Client: What surface does this nanobody cover on its target, a cupin domain from Bacillota?

The target sequence: MEIERRENANGGKGTIFVKRILNEEELNGKCKMFAEVTIPAGCSLGYHVHSRESETYYIVKGQGEYNDNGTTRIVNPGDRTFTPDGCGHGIANNTEEELVFMALIIPD

The starting binder: EVQLLESGGGEVQPGGSLRLSCAASGFTFSSEGMSWYRQAPGKQREWVSTIADTGGTYYAESVKGRFTISRDNAKNTLYLQMSSLRAEDTAVYYCATRVIRRGPRGYRGKQYWGQGTLVTVKP

Predicted complex (target, then binder):
Amino acid sequence: MEIERRENANGGKGTIFVKRILNEEELNGKCKMFAEVTIPAGCSLGYHVHSRESETYYIVKGQGEYNDNGTTRIVNPGDRTFTPDGCGHGIANNTEEELVFMALIIPD
Amino acid sequence: EVQLLESGGGEVQPGGSLRLSCAASGFTFSSEGMSWYRQAPGKQREWVSTIADTGGTYYAESVKGRFTISRDNAKNTLYLQMSSLRAEDTAVYYCATRVIRRGPRGYRGKQYWGQGTLVTVKP
């Protein structure tokens, strides 16, 4: 699968990498995205709000500073997040190691 | 319990300004992100702005540069300073928070809403 690089994603710092696990045909209109996201040290995915969809992260490796609708917390491997319709989130890697999580977007 | 009470809405000419306030109680205000949403007649409720517990601010593209979100943690009050108002800003504005609790399988959120305050920008 091709790895997409995103510069300053949603106003974040530096570059993040998105590897889509399923293509559009395989998603079959049931999910909008299932991807592995890598955030290098010092980089972030900026805060953004979801409309008529939800997004889940499942943390695989590293540690993130997660902004859950404006409330900040630390997430570690095995943690999962859930952002419903109308809510926002973002995640930053303020550590020296890479952060890796799975992302799933389910439309309403 | 959690209560959010908006005020400051009213009628205003295009290009005008209004300041909305939201008095909050029933939770630790300084520990939660706070948001403004709006709903125009016949439209879905849309996100306007969020201010984080850490002070970071975020805006929908449609209001960026015209609206300023702020908070006063000593007064448990959220503000939205609206400037350069346009007809499309006409809506009921809602104060909201998603209170996050740690549970056995991770964090859980519950969304709370105020009653709304009407902002009308004349044609």
């Amino acid at each position: 699968m091709e790895i997409e690089r995103r510069e300053n994603a949603n106003g974040g710092k530096g570059t993040i990498f998105v590897k889509r696990i399923l293509n559009e045909e395989e998603l079959n209109g049931k999910c909008k995205m299932f991807a592995e996201v890598t955030i290098p040290a010092g980089c972030s995915l900026g805060y953004h709000v979801h409309s008529r969809e939800s997004e889940t992260y499942y943390i695989v490796k590293g540690q993130g500073e997660y902004n859950d609708n404006g409330t900040t917390r630390i997430v570690n491997p095995g943690d999962r997040t859930f952002t419903p319709d109308g809510c926002g989130h973002g995640i930053a890697n303020n550590t020296e190691e890479e952060l890796v999580f799975m992302a799933l977007i389910i439309p309403d | 319990e959690v209560q959010l009470l908006e005020s400051g809405g009213g009628e205003v000419q295009p290009g005008g300004s209004l300041r909305l306030s939201c008095a909050a109680s029933g939770f630790t205000f300084s520990s939660e992100g706070m948001s403004w949403y709006r709903q125009a007649p016949g439209k879905q409720r849309e996100w306007v702005s969020t201010i984080a517990d850490t002070g970071g601010t975020y805006y929908a593209e449609s209001v960026k540069g015209r609206f300023t979100i702020s908070r006063d943690n000593a007064k448990n009050t959220l503000y939205l300073q609206m400037s350069s108002l346009r007809a499309e800003d006409t809506a009921v504005y809602y104060c909201a928070t998603r209170v996050i609790r740690r549970g056995p399988r991770g964090y859980r959120g519950k969304q709370y809403w105020g009653q709304g305050t009407l902002v009308t920008v004349k044609p």

Consultant: It covers a patch of strands and loops. Target residues Asn67 to Arg73 form two stretches of strand joined by a short turn, with Tyr47, Val49 and parts of the segment from Arg80 to Cys87 alongside. All three binder CDRs and some framework residues meet this patch. Numbering runs sequentially along each chain, without an antibody scheme. The structures and binding effects discussed here are all computed, not measured.

Client: Tell me plainly whether R98E helps or harms binding.

Consultant: It harms predicted binding. In the starting binder, Arg98 of CDR3 forms a salt bridge with target Asp68, hydrogen-bonds to the backbone of Phe82 and rests against Asn69 and Pro84. With glutamate, no reliable pose emerges. A negative charge facing Asp68 probably turns attraction into repulsion. The start remains the incumbent, our best design so far.

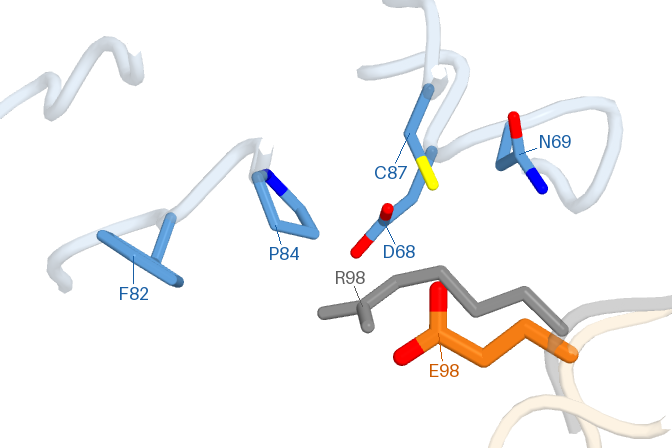
R98E overlaid on the earlier pose, with the old side chain gray, the new one orange, and target Asp68, Asn69, Phe82 and Pro84 blue. Here and below, any dashes link polar atoms that lie close in one sampled model; the discussion ignores those that don't recur across predictions.

Client: Does I100L+Y107L leave the target bound more firmly than the incumbent does?

Consultant: Yes, more firmly, as modelled. In CDR3, Ile100 touches target Asp68 and Thr71, while its leucine replacement here touches only Asp68. Binder position 107 lies against target Arg73 with either side chain. These contacts don't explain the gain, and this trial alone cannot credit either swap. Both carry forward in the new incumbent.

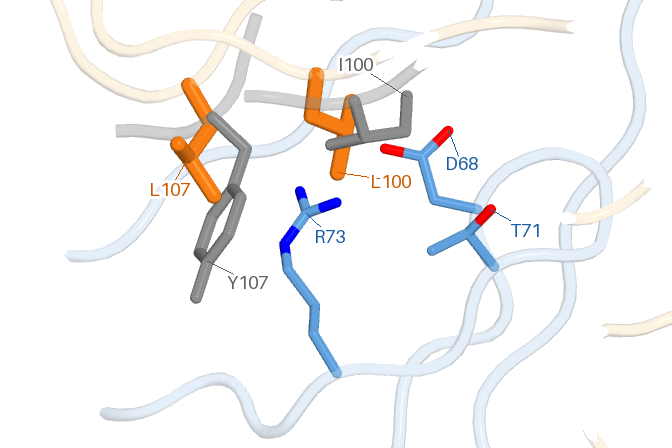
I100L+Y107L beside target Asp68, Thr71 and Arg73.

Client: With T50Y, does the binder become less sticky toward the target?

Consultant: Yes, it is predicted to be far less sticky. Thr50 in CDR2 sits against target Tyr47, and the tyrosine variant cannot be placed with confidence. A space that suits a small threonine may have no room for an aromatic ring. Thr50 stays.

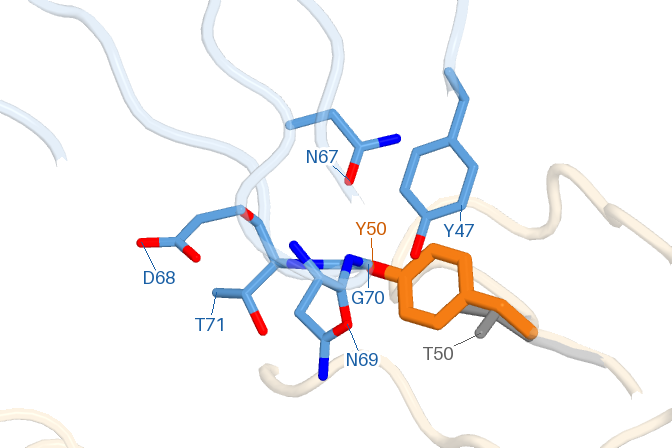
T50Y overlaid on the earlier pose, near target Tyr47 and Asn67 to Thr71.

Client: What's the verdict on L100I?

Consultant: Unfavourable, with much weaker computed binding. Binder Leu100 leans on target Asp68, and restoring isoleucine leaves the pose uncertain. This isolates one of the paired swaps: with Leu107 present, leucine clearly beats isoleucine at 100. Branching farther from the backbone may fit better, though isoleucine does dock in the starting binder, so context seems to matter. Leu100 stays.

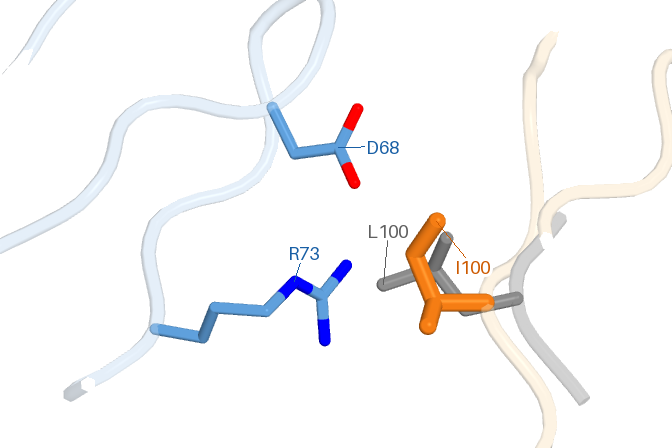
L100I with target Asp68 and Arg73.

Client: Characterise the binding outcome of E32F.

Consultant: Greatly improved binding, by prediction. Glu32 in CDR1 hydrogen-bonds to target Thr71, whereas phenylalanine packs against that same residue. Threonine offers a methyl group as well as a hydroxyl, and covering it with a nonpolar ring may pay better than drawing a charged group out of water. Phe32 joins the incumbent.

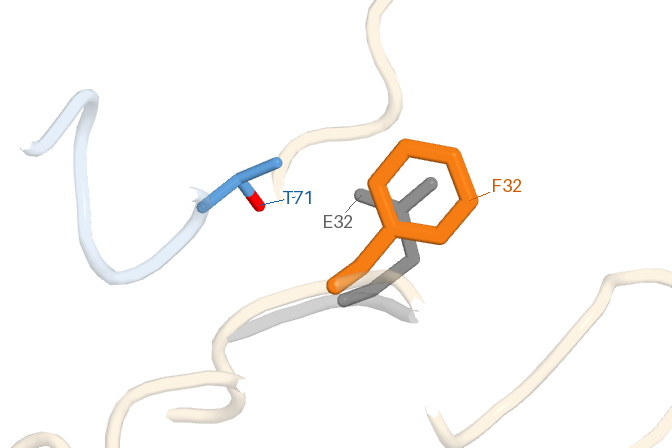
E32F next to target Thr71.

Client: Is binding enhanced by G33Y?

Consultant: No, it is expected to be sharply diminished. In the incumbent, the backbone of CDR1's Gly33 hydrogen-bonds to target Thr71 and to the backbone of Gly70. The variant finds no convincing placement. Having no side chain probably lets glycine approach closely enough for those bonds, where tyrosine would get in the way. Gly33 is kept.

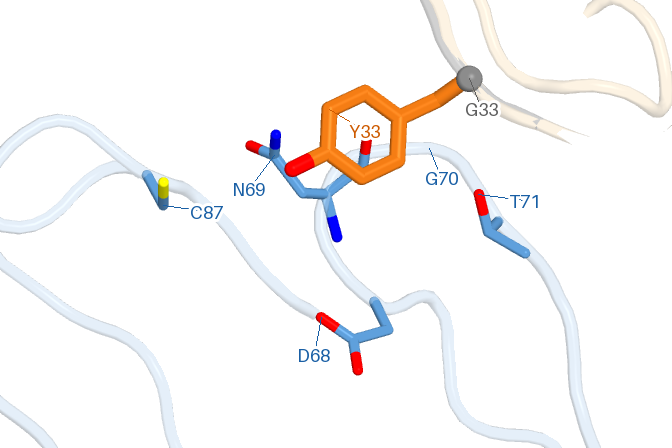
G33Y superimposed on the earlier pose, with target Asp68 to Thr71 and Cys87.

Client: Does S35G help or harm?

Consultant: Neither, really, in the prediction. Ser35 of CDR1 only grazes target Asn69, and glycine makes no lasting contact. Binder Thr50 gains a hydrogen bond to target Tyr47, with no clear net benefit. The serine seems to contribute little, and the incumbent is unchanged.

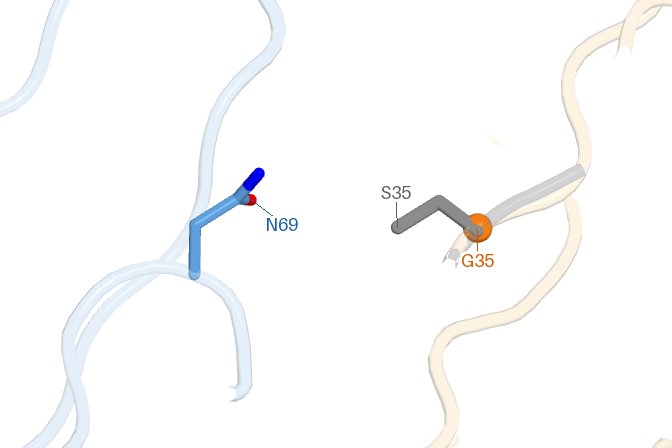
S35G near target Asn69.

Client: I'm curious whether A52S holds the target more firmly than the incumbent does.

Consultant: No, far less firmly, as computed. Ala52 in CDR2 nestles against target Gly70, but with serine the binding geometry is unresolved. Although the swap adds only a hydroxyl, that group may crowd the target's turn or be buried without a hydrogen-bond partner. Alanine stays.

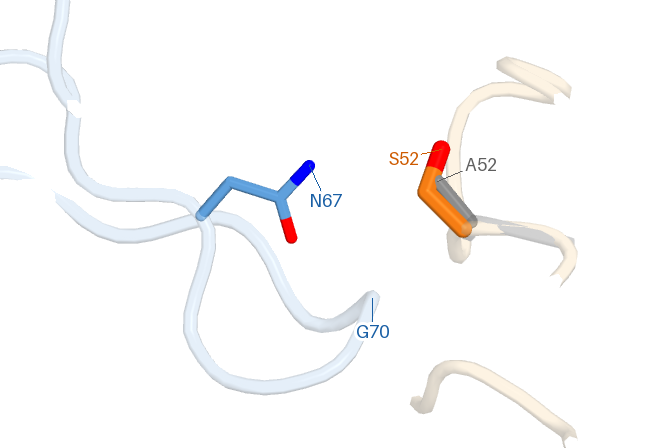
A52S overlaid on the earlier pose, beside target Asn67 and Gly70.

Client: Does Y58Q make the binder less sticky?

Consultant: Yes, much less sticky in the model. Tyr58 in CDR2 both packs against target Tyr47 and hydrogen-bonds to Asn67. The glutamine variant has no dependable pose. An amide can still form hydrogen bonds, which suggests that the ring's broad face or rigid reach is what goes missing. The incumbent stands.

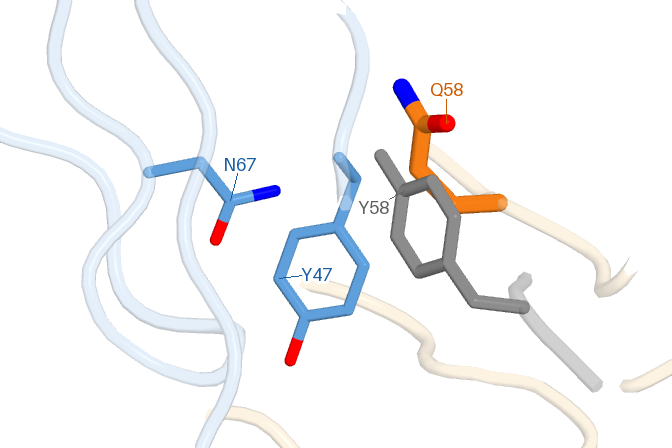
Y58Q with target Tyr47 and Asn67.

Client: And the verdict on Y58N?

Consultant: Unfavourable, with far weaker predicted binding and no trustworthy placement. Asparagine is shorter than glutamine, so it seems poorly equipped either to cover target Tyr47 or to reach Asn67 as the binder's tyrosine does. Tyr58 stays.

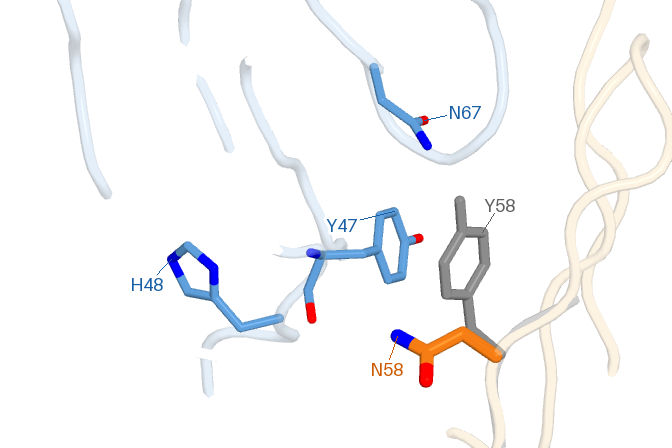
Y58N set onto the earlier pose, with target Tyr47, His48 and Asn67.

Client: How would you characterise Y58R+R105S?

Consultant: Severely impaired binding, as modelled. The incumbent has Tyr58 on target Tyr47 and Asn67, plus a backbone hydrogen bond from Arg105 in CDR3 to target Arg80. The variant's docking is too uncertain to assign contacts. The earlier trials make the lost tyrosine a likely cause, but this one cannot separate the swaps. Neither is kept.

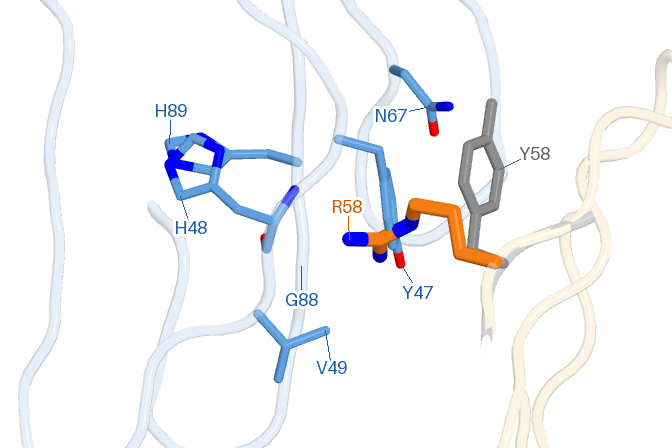
Y58R overlaid on the earlier pose, among target Tyr47, Val49, Asn67 and His89.

Client: Does D53Y enhance binding?

Consultant: No, computed binding is greatly diminished. Asp53 in CDR2 makes a backbone-to-backbone hydrogen bond with target Gly70, lies against Thr71 and Thr72, and hydrogen-bonds to both the side chain and backbone of Thr72. Tyrosine yields no settled pose. A compact carboxylate probably suits this polar network in a way a bulky ring cannot. Asp53 remains.

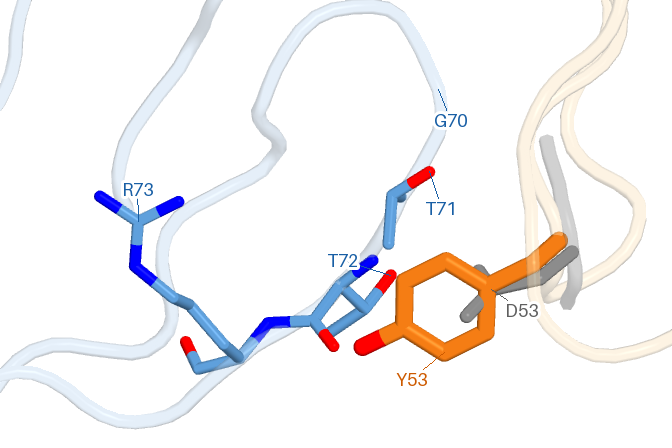
D53Y superimposed on the earlier pose, along target Gly70 to Arg73.

Client: Plainly, does D53R+L100W help or harm?

Consultant: It harms predicted binding badly. It replaces both Asp53, with its bonds to target Gly70 and Thr72, and Leu100, which in this incumbent touches target Asp68 and Thr71. No credible arrangement results. Both new side chains are larger, and arginine also reverses the charge, so either could be responsible. The incumbent holds.

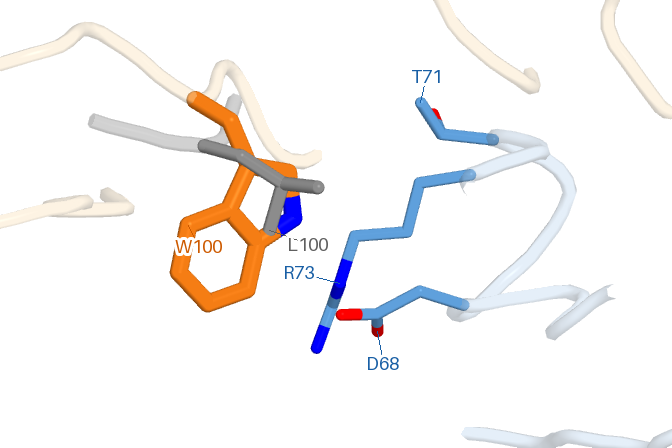
L100W set onto the earlier pose, near target Asp68, Thr71 and Arg73.

Client: Does L107Y leave the target more firmly bound?

Consultant: Yes, more firmly, by prediction. Leucine and tyrosine at this CDR3 position both rest on target Arg73, but an aromatic face may suit arginine's flat, positively charged end better. This also suggests that the earlier paired swap owes its gain to Leu100. Tyr107 returns, making a new incumbent.

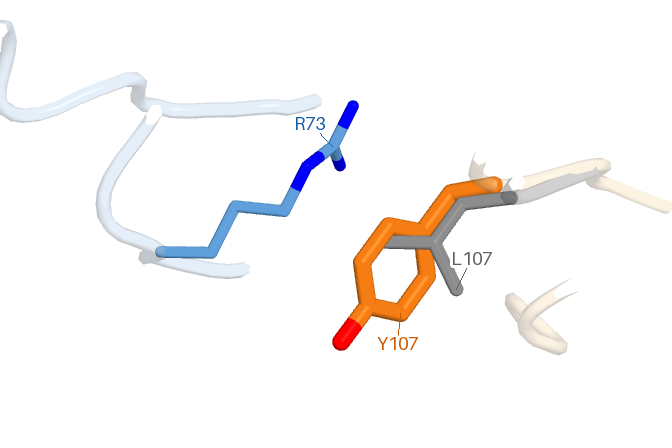
L107Y beside target Arg73.

Client: With S31N+Y58I, is the binder less sticky?

Consultant: Yes, it is expected to be far less sticky. Ser31 in CDR1 merely brushes target Thr71, while binder Tyr58 engages target Tyr47 and Asn67. The variant lacks a well-defined pose. Isoleucine is nonpolar but has neither ring nor hydroxyl, making it the likelier cause, although S31N has no trial of its own. Neither swap carries forward.

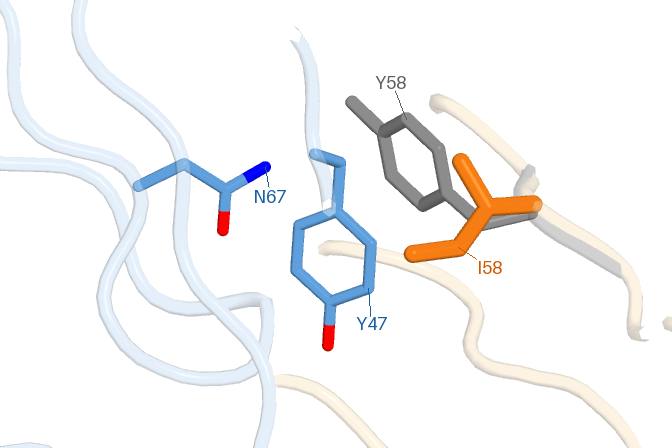
Y58I overlaid on the earlier pose, with target Tyr47 and Asn67.

Client: What's the verdict on R105S alone?

Consultant: Neutral, with modelled binding about the same. In this incumbent, Arg105 only skims target Arg80, as does serine. Binder Trp47 loses its contact with target Tyr47 at no evident cost. That tolerance points toward Y58R as the trouble in Y58R+R105S, though the backgrounds differ at binder position 107. The incumbent keeps Arg105.

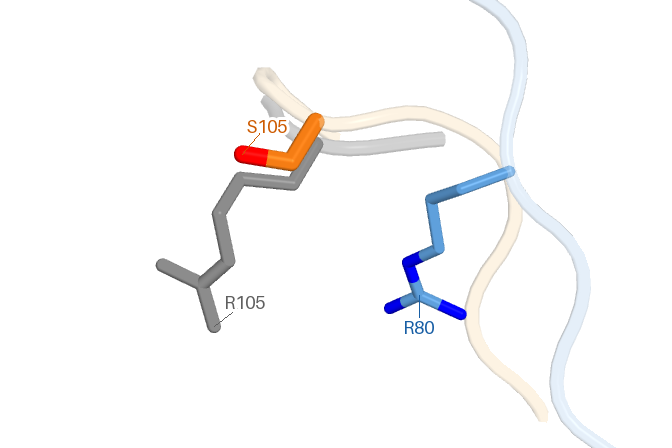
R105S near target Arg80.

Client: Which design comes out best overall?

Consultant: The one that differs from the start by E32F+I100L. Its predicted binding is far better, and its interface is modelled with confidence.

Its sequence: EVQLLESGGGEVQPGGSLRLSCAASGFTFSSFGMSWYRQAPGKQREWVSTIADTGGTYYAESVKGRFTISRDNAKNTLYLQMSSLRAEDTAVYYCATRVLRRGPRGYRGKQYWGQGTLVTVKP

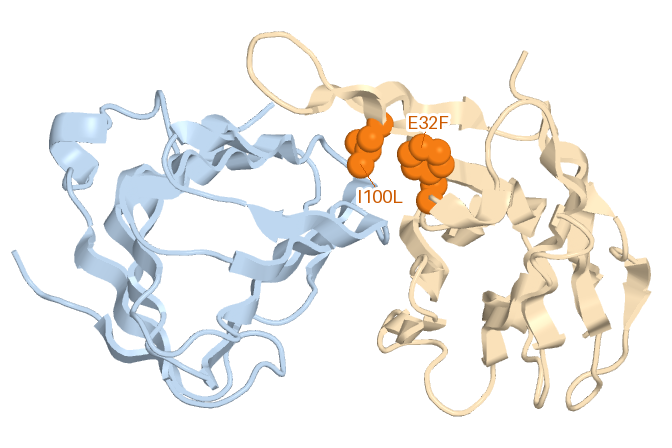
The whole final complex, with the target pale blue, the binder pale orange and the side chains changed by E32F+I100L as orange spheres.

Client: So what does this target want from a binder?

Consultant: The predictions favour a close fit around target Gly70 to Thr72, supplied by binder Gly33 and its backbone bonds, a small nonpolar Ala52 and a compact, hydrogen-bonding Asp53. Around these they favour packing side chains: Phe32 on target Thr71, Leu100 on target Asp68 and Thr71, and Tyr107 on target Arg73. Binder Tyr58 offers both a ring for target Tyr47 and a hydrogen bond for Asn67.

Arginine is preferred to glutamate at binder position 98, although in the final model it rests against target Asn69 and Pro84 without the starting salt bridge. The binder's framework residues Tyr37 and Trp47 also make contact, but no trial varies them.

The predictions argue against bulky rings at binder positions 33, 50 and 53, a hydroxyl at 52, a negative charge at 98, and giving up Tyr58. Glancing positions such as 35 and 105 tolerate the smaller residues tried, with no computed gain.